The target was an ApeI dehydratase-like domain-containing protein from Gammaproteobacteria.

Target sequence: MNPAAHATVLRIAANHPSLPGHFPGQPIVPGVVLIDCVLQEAERWLQRPVHVLALPNAKFTAPLLPDQAAELQLKLDADELRFTLSRDGAALAQGLFRIAPMGNAAA

Starting nanobody, numbered sequentially along the chain: EVQLVESGGGLVQPGGSLRLSCAASGGTSSRYIMGWFRQAPGKEREFVAAILTGVGFTAYADSVKGRFTISADNSKNTAYLQMNSLKPEDTAVYYCAKLNPSLGWDWGQGTLVTVSS

Co-folded model of the target and the binder:
């Protein structure tokens, strides 16, 4: 069975409510916000809630600034949801979630 | 509507430790962002730490990395900030915050931490 995959564009606006109080004049999107946005895109793609059981690894290699567009790649293979975030061919972040099986009712 | 109540602030000597707690009520989601910010007199409020609950992913300001640890207990709707190796420059009012994705941060009342000999 081939894994399901999805590609989309992720952009977090400079006026995003989470951003006040980071850098004066040039805020960076916080990793917690970025991870939450990745999960929101996954839920839109899969058309169901995503219940994370573990995040065994996440690697951030470059910052994403507000209003910068990034390419998000999502791959689902059984209970493993993988993401890669890149911009202009350069990696920004990547990671793996272990998620609850599709057949379980989200509570 | 969300209510946030901080506790655990106080006076501590340099090099000491404190643990702040933030109890949240009124929310319905099991995955949300909780954070701590601080404001010293005459300065702007600054980010300290945040956690994505349910997932457990954390972020820290550079000034506190290695010294502060944020954690959460979803069964109690409570976030914690363990502050070790405290310095006088950590003196501030510490605010717990919960991120509403549409409206921004909901803020607690603040708890004062004073680091002084």
């Amino acid at each position: 069975m081939n894994p399901a995959a999805h590609a989309t564009v992720l952009r977090i606006a400079a006026n995003h409510p989470s951003l006040p109080g980071h850098f004066p004049g040039q805020p960076i999107v916080p990793g917690v916000v970025l991870i939450d946005c990745v999960l929101q895109e996954a839920e839109r793609w899969l058309q169901r809630p995503v219940h994370v059981l573990a995040l065994p690894n996440a690697k951030f290699t470059a910052p994403l600034l507000p209003d910068q567009a990034a390419e998000l790649q999502l791959k689902l293979d059984a209970d493993e949801l993988r993401f890669t975030l890149s911009r202009d061919g350069a990696a920004l972040a990547q990671g793996l979630f272990r998620i609850a099986p599709m057949g379980n009712a989200a509570a | 509507e969300v209510q946030l109540v901080e506790s655990g602030g106080g006076l501590v000597q340099p090099g000491g430790s404190l643990r702040l707690s933030c109890a949240a009520s009124g929310g319905t989601s099991s995955r949300y962002i909780m954070g701590w910010f601080r404001q010293a007199p005459g300065k702007e409020r600054e980010f300290v730490a945040a956690i994505l609950t349910g997932v457990g992913f954390t972020a820290y300001a550079d000034s506190v990395k290695g010294r502060f640890t944020i954690s959460a207990d979803n069964s109690k709707n409570t976030a914690y900030l363990q502050m070790n190796s405290l310095k006088p420059e950590d003196t501030a009012v510490y605010y717990c915050a919960k991120l509403n994705p549409s409206l921004g941060w909901d803020w607690g009342q603040g708890t004062l931490v004073t680091v002084s000999s």

All structures and effects on binding described here were predicted by computation, and none was measured experimentally.

The first candidate carried F57L in CDR2, which was predicted to leave binding about the same. The binder's F57 had lain against a largely hydrophobic patch formed by target G31, V32, I35, L55 and F60. Leucine reached only V32 and I35, while the binder's L52 picked up a contact with V32. A smaller nonpolar side chain apparently covered enough of the patch, perhaps with help from L52. The starting design remained the running best.

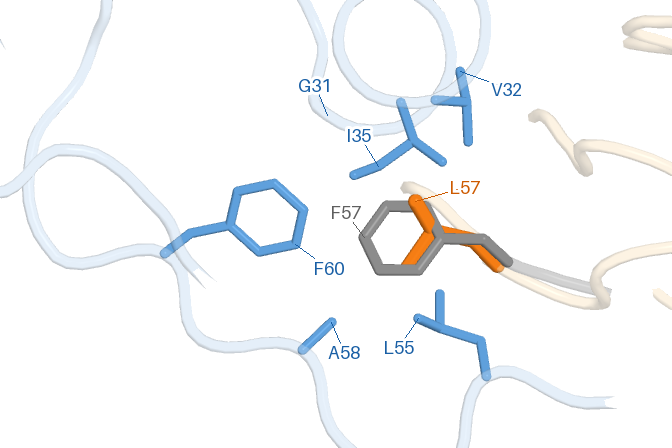
Binder F57L beside target G31, V32, I35, L55 and F60, with the old side chain in gray, the new one in orange and target residues in blue. Here and below, any dashes link polar atoms that lie close in one sampled model; a bond that most other predictions lack is treated as absent in the text.

The predicted verdict on P101G, in CDR3, was improved binding. Both proline and glycine only grazed target P17, so the differences lay elsewhere. The binder's W105 gained a hydrogen bond to the backbone of target P17, framework residue F47 reached target F23, and the binder's L99 lost contact with target S18. Proline restricts the backbone whereas glycine frees it, which may have let CDR3 settle more favorably against this target loop. The candidate became the running best, and G101 was carried forward.

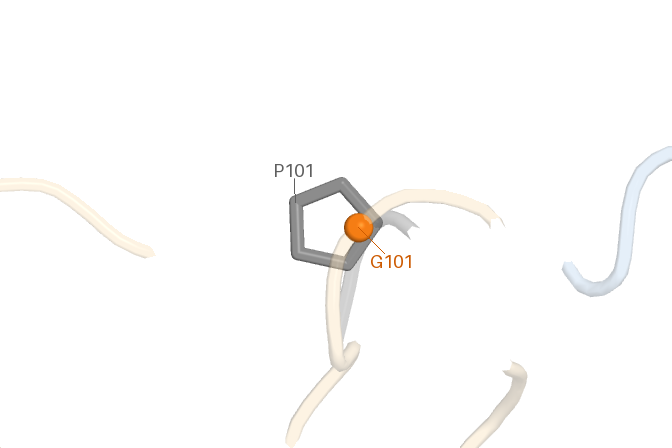
The P101G change in the binder, with no target residue near enough to be drawn.

The model indicated that I33Y, L52T and S102T together greatly weakened the interface. No reliable bound arrangement was found. In the running best, I33 of CDR1 had rested on target V32 and V33, L52 of CDR2 had met target I35 and D36, and S102 of CDR3 had only brushed target P17. A bulky tyrosine and a short, polar threonine might each have fitted the target helix poorly, but their effects could not be separated. The changes were discarded.

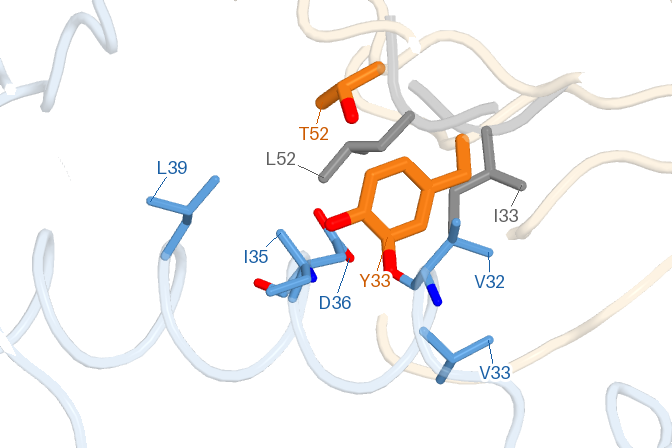
Binder changes I33Y and L52T, shown with target V32, V33, I35, D36 and L39.

In this binder, the combination of F57A, G101P and S102R was predicted to reduce binding. Alanine at 57 kept only a faint touch on the hydrophobic patch that phenylalanine had covered, and positions 101 and 102 stayed marginal to target P17. The binder's L99 regained target S18, but its F47 lost a backbone hydrogen bond with target G21 and contact with H22, and its A50 drew away from target V32. Uncovering the patch and undoing the favorable glycine were both plausible causes. The running best was unchanged.

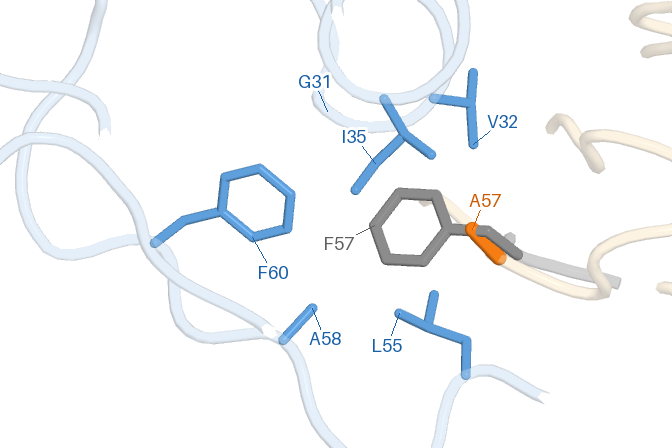
Binder F57A, shown with target G31, V32, I35, L55 and F60.

For R31W, A50L and F57T, the computed verdict was much worse binding. R31 of CDR1 had formed salt bridges with target D36 and E43, lain along L39 and hydrogen-bonded to the backbone of target V50. Tryptophan still touched L39 and E43 and hydrogen-bonded to D36, but had no charge to pair with these acidic residues. The binder's L50 added target P20 to its contact with V32, whereas T57 retained only V32 and I35. Binder residues I33 and L52 made new contacts on the target helix, and F47 lost its hydrogen bond with target G21. The missing charge offered a likely, though untested, explanation. None of the changes was kept.

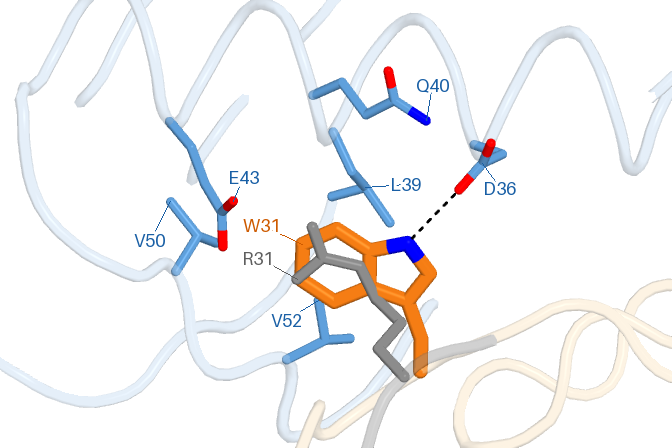
Binder R31W among target D36, L39, Q40, E43, V50 and V52.

According to the model, G104Q in CDR3 weakened the interface substantially. Glutamine pressed against target P17, which glycine had scarcely reached. However, the binder's L99 lost its own contact with P17, and F47 lost its backbone hydrogen bond with target G21. The added side chain may have displaced its neighbors, or the loop may have needed a backbone shape that favors glycine. G104 was retained.

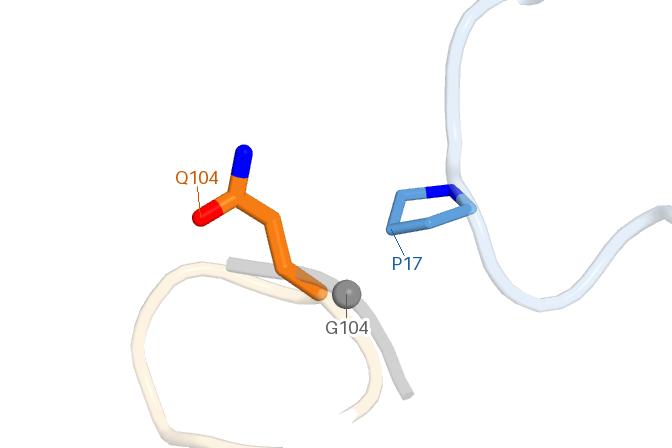
Binder G104Q next to target P17.

In this binder, S102F was not expected to alter binding appreciably. Phenylalanine, like serine, made only a glancing contact with target P17, and no other contacts shifted. This CDR3 position appeared to lie at the edge of the interface, where a large hydrophobic group found little to cover. The running best kept S102.

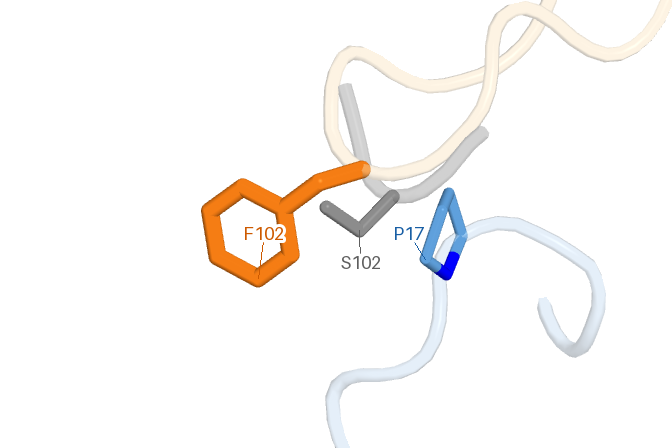
Binder S102F next to target P17.

The predicted verdict on I33L, I51T and W105Y was an improvement in binding. Leucine at 33 kept target V32 and V33 and extended to D36, while position 51 in CDR2 remained barely in touch with V32. In CDR3, Y105 rested on target P17, replacing the tryptophan's hydrogen bond to that residue's backbone and its contact with S18.

The framework also engaged differently, with binder F37, E44 and F47 gaining contacts with target P17, P20 and S18, respectively. F47 gave up target F23 and the hydrogen bond with G21, and the binder's R31 lost its salt bridge with D36 while keeping that with E43. Closer packing around the target's proline-containing loop may have outweighed these losses, although no single change could be credited. All three were carried forward in the new running best.

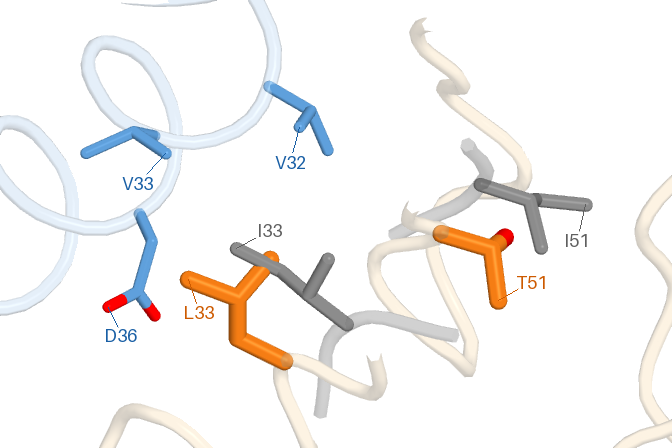
Binder changes I33L and I51T, shown with target V32, V33 and D36.

Modelling suggested that A50T in CDR2 severely weakened the interface. Alanine had made only light contact with target V32, yet with threonine no dependable complex was obtained. A branched, polar side chain may have been awkward beside this valine. Size alone was an incomplete explanation, since the earlier candidate containing A50L had still docked, albeit poorly. A50 was retained.

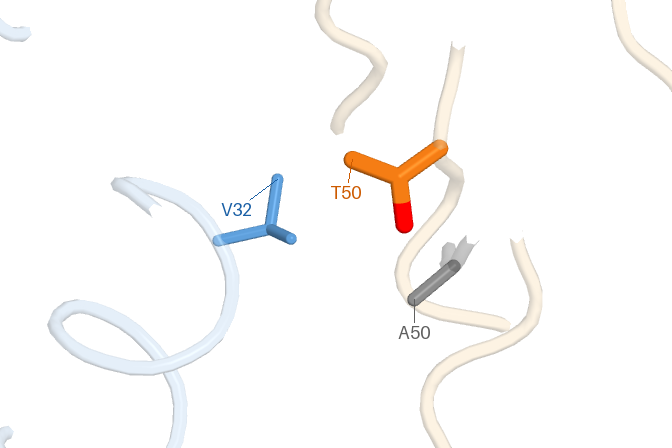
Binder A50T next to target V32.

In this binder, R31H, L33K and N100D together were predicted to reduce binding sharply. The candidate could not be placed on the target with confidence. R31 had paired with target E43, L33 had covered target V32, V33 and D36, and N100 of CDR3 had lain against D36 and hydrogen-bonded to it. The changes shortened and largely neutralized the first side chain, put a charge beside two valines, and set one carboxylate next to another. Any of these could have contributed, and the running best stood.

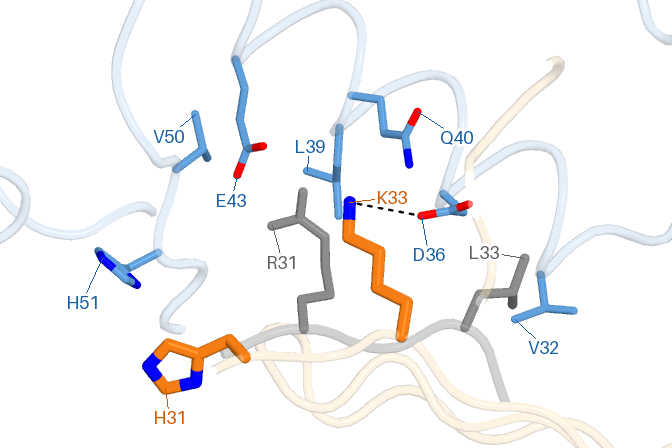
Binder changes L33K and R31H, shown with target V32, D36, L39, Q40, E43, V50 and H51.

The computed verdict on V55A was far worse binding. The binder's V55, in CDR2, had nestled against target V52 and L55, and trimming it to alanine left no credible bound structure. Because this change was made alone, it suggested that this small hydrophobic contact was an important anchor that a methyl group could not supply. V55 was retained.

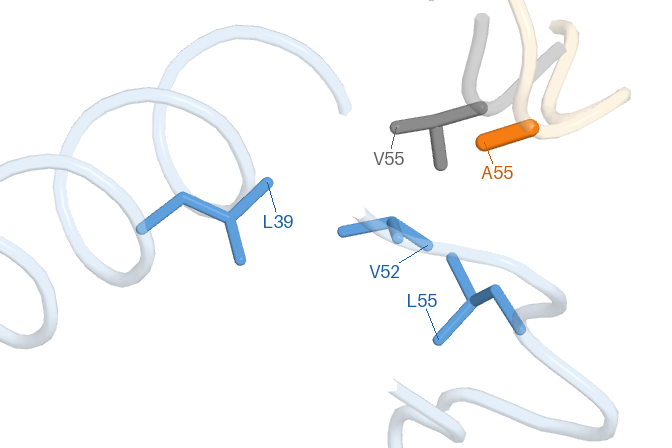
Binder V55A, shown with target L39, V52 and L55.

The model indicated a much weaker interface with L33R, N100D and Y105R. Again, no binding mode was established. Arginines replaced the leucine that had covered target V32 and V33 and the tyrosine that had rested on target P17, bringing charge to nonpolar surfaces. The binder's D100 might also have repelled target D36, with which asparagine had formed a hydrogen bond. The individual contributions were unresolved, and the candidate was set aside.

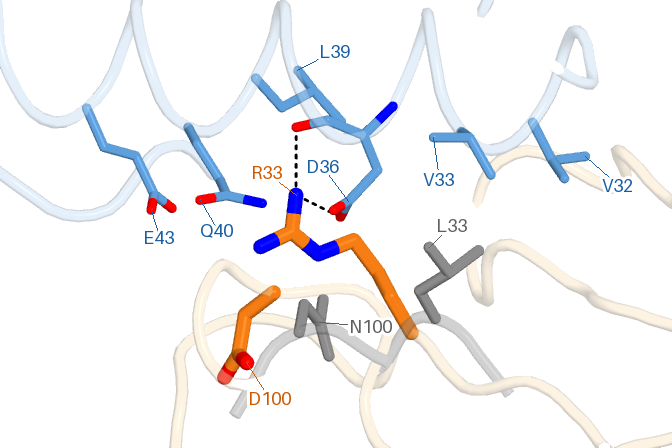
Binder changes L33R and N100D, shown with target V32, V33, D36, L39, Q40 and E43.

In this binder, T58I was predicted to have little effect on binding. Threonine and isoleucine both merely skimmed target V32. Although this CDR2 position adjoined the binder's F57, its side chain apparently contributed little to the interface, so making it more hydrophobic brought no evident benefit. The running best kept T58.

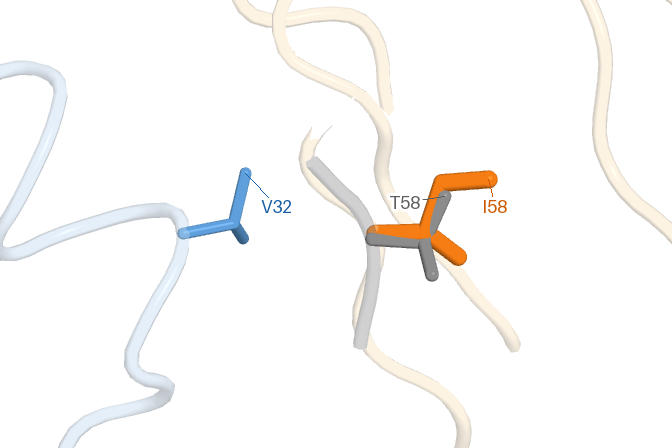
Binder T58I next to target V32.

For L33V, V55L and Y105L, the predicted verdict was greatly worsened binding. The model found no convincing placement, even though all the new side chains were hydrophobic. Valine at binder position 33 had less reach toward the target helix, leucine at 55 added bulk against target V52 and L55, and leucine at 105 removed the ring that had met target P17. Shape therefore seemed to matter as well as hydrophobicity at one or more of these sites. The changes were not kept.

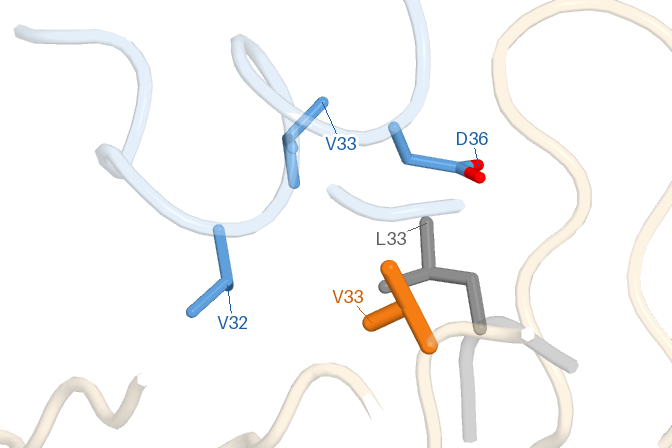
Binder L33V, shown with target V32, V33 and D36.

According to the model, R31H, L33P and Y105S markedly weakened the interface. The binder's H31 made new hydrogen bonds and packing contacts with target H51 and V52, but the arginine's interactions with L39, E43 and V50 were gone. The binder's P33 touched D36 without covering the target valines, and S105 made no consistent contact. Binder A50 moved closer to target V32, while E44, L99 and N100 lost their packing against target P20, P17 and D36, respectively. The new contacts apparently failed to offset losses spread across the interface, and the running best was unchanged.

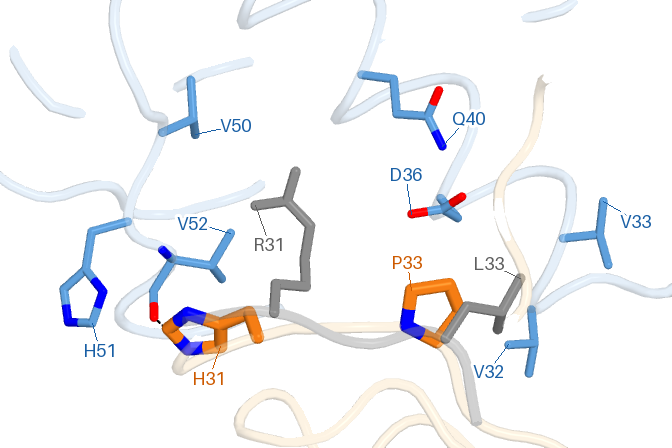
Binder changes R31H and L33P, shown with target V32, V33, D36, Q40, V50, H51 and V52.

In this binder, R31N, F57H and N100D were expected to reduce binding severely. No trustworthy complex emerged. Asparagine at 31 could not reproduce the salt bridge with target E43, and histidine at 57 offered a more polar ring to the patch around target V32, I35 and F60. Aspartate at 100 again threatened repulsion from target D36. It had now appeared in three candidates that failed to dock, but never alone, so its role remained an inference. The changes were discarded.

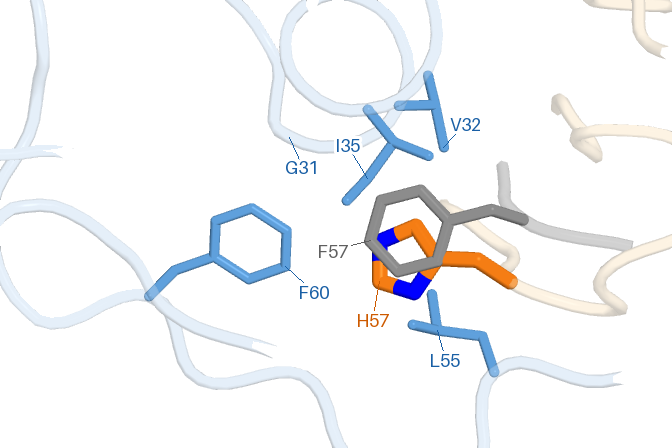
Binder F57H, shown with target G31, V32, I35, L55 and F60.

The computed verdict on N100H was worse binding. Asparagine had both hydrogen-bonded to target D36 and lain against it, whereas histidine held no stable contact with the target. Histidine can also donate hydrogen bonds, so the result suggested that the size and geometry of the amide mattered. Together with the N100D candidates, it was consistent with a need for a compact, neutral donor. N100 was retained.

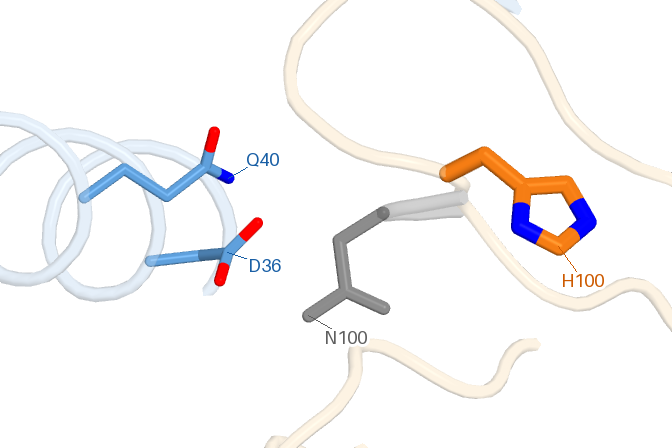
Binder N100H, shown with target D36 and Q40.

Modelling indicated that R31T, G54R and Y105E weakened the interface considerably. Threonine at 31 only grazed target V52, forfeiting the arginine's contacts with L39, E43 and V50. In CDR2, glycine at 54 had lightly touched target V52, and arginine found no lasting partner there. The binder's E105 still met target P17, but L99 no longer did, and binder L52 and N100 lost their packing and hydrogen bond, respectively, with target D36. The result matched the other candidates lacking R31, although none isolated that residue. The running best stood.

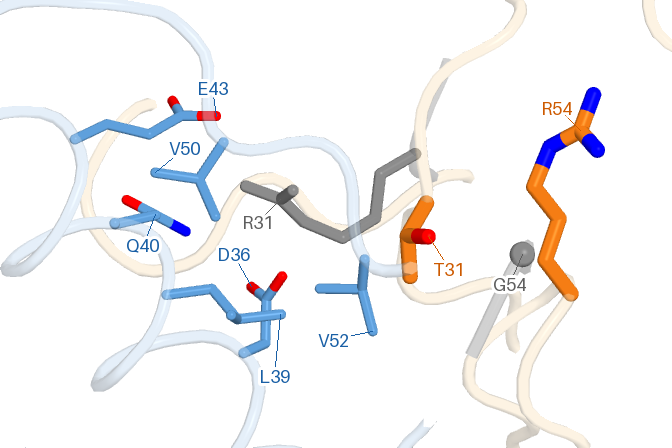
Binder changes R31T and G54R, shown with target D36, L39, Q40, E43, V50 and V52.

The best design overall combined P101G with I33L, I51T and W105Y. It was predicted to bind far better than the starting nanobody, and its interface was modelled with confidence.

Final sequence: EVQLVESGGGLVQPGGSLRLSCAASGGTSSRYLMGWFRQAPGKEREFVAATLTGVGFTAYADSVKGRFTISADNSKNTAYLQMNSLKPEDTAVYYCAKLNGSLGYDWGQGTLVTVSS

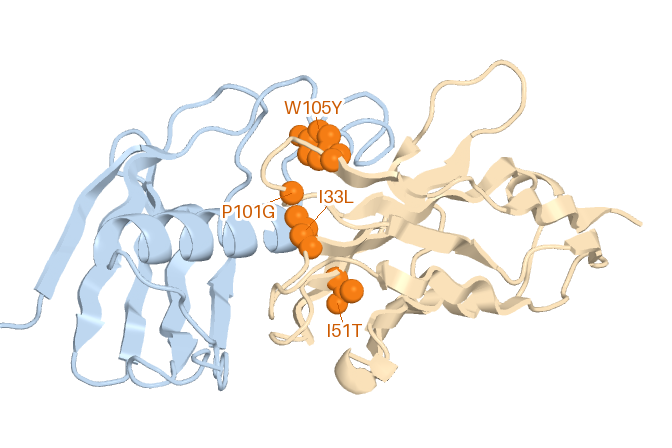
The whole final complex, with the target in pale blue, the binder in pale orange and the side chains that differ from the start as orange spheres.

Overall, the predictions favored well-fitted nonpolar side chains against the target's helix and adjacent hydrophobic surface. These were binder L33 on target V32 and V33, binder L52 on target I35, binder V55 on target V52 and L55, and binder F57 on the patch around target V32, I35 and F60. Leucine was tolerated at 57 in the starting design. The acidic side of the helix was best served by the long, positively charged R31 at target E43 and the neutral donor N100 at target D36. The target loop from P17 to F23 was met by binder L99 and the aromatic Y105, together with framework residues F37, E44, F47, D62 and W107.

The predictions also favored keeping binder positions 50, 101 and 104 small, with alanine at 50 and glycine at the other two, whereas added hydrophobicity at 58 or 102 gained nothing. Single changes argued against shrinking V55, enlarging A50 or G104, and replacing N100 with histidine. Combined changes argued, less conclusively, against removing R31, placing charge at 33 or 105, using small or polar residues at 57, and setting an acidic side chain opposite target D36.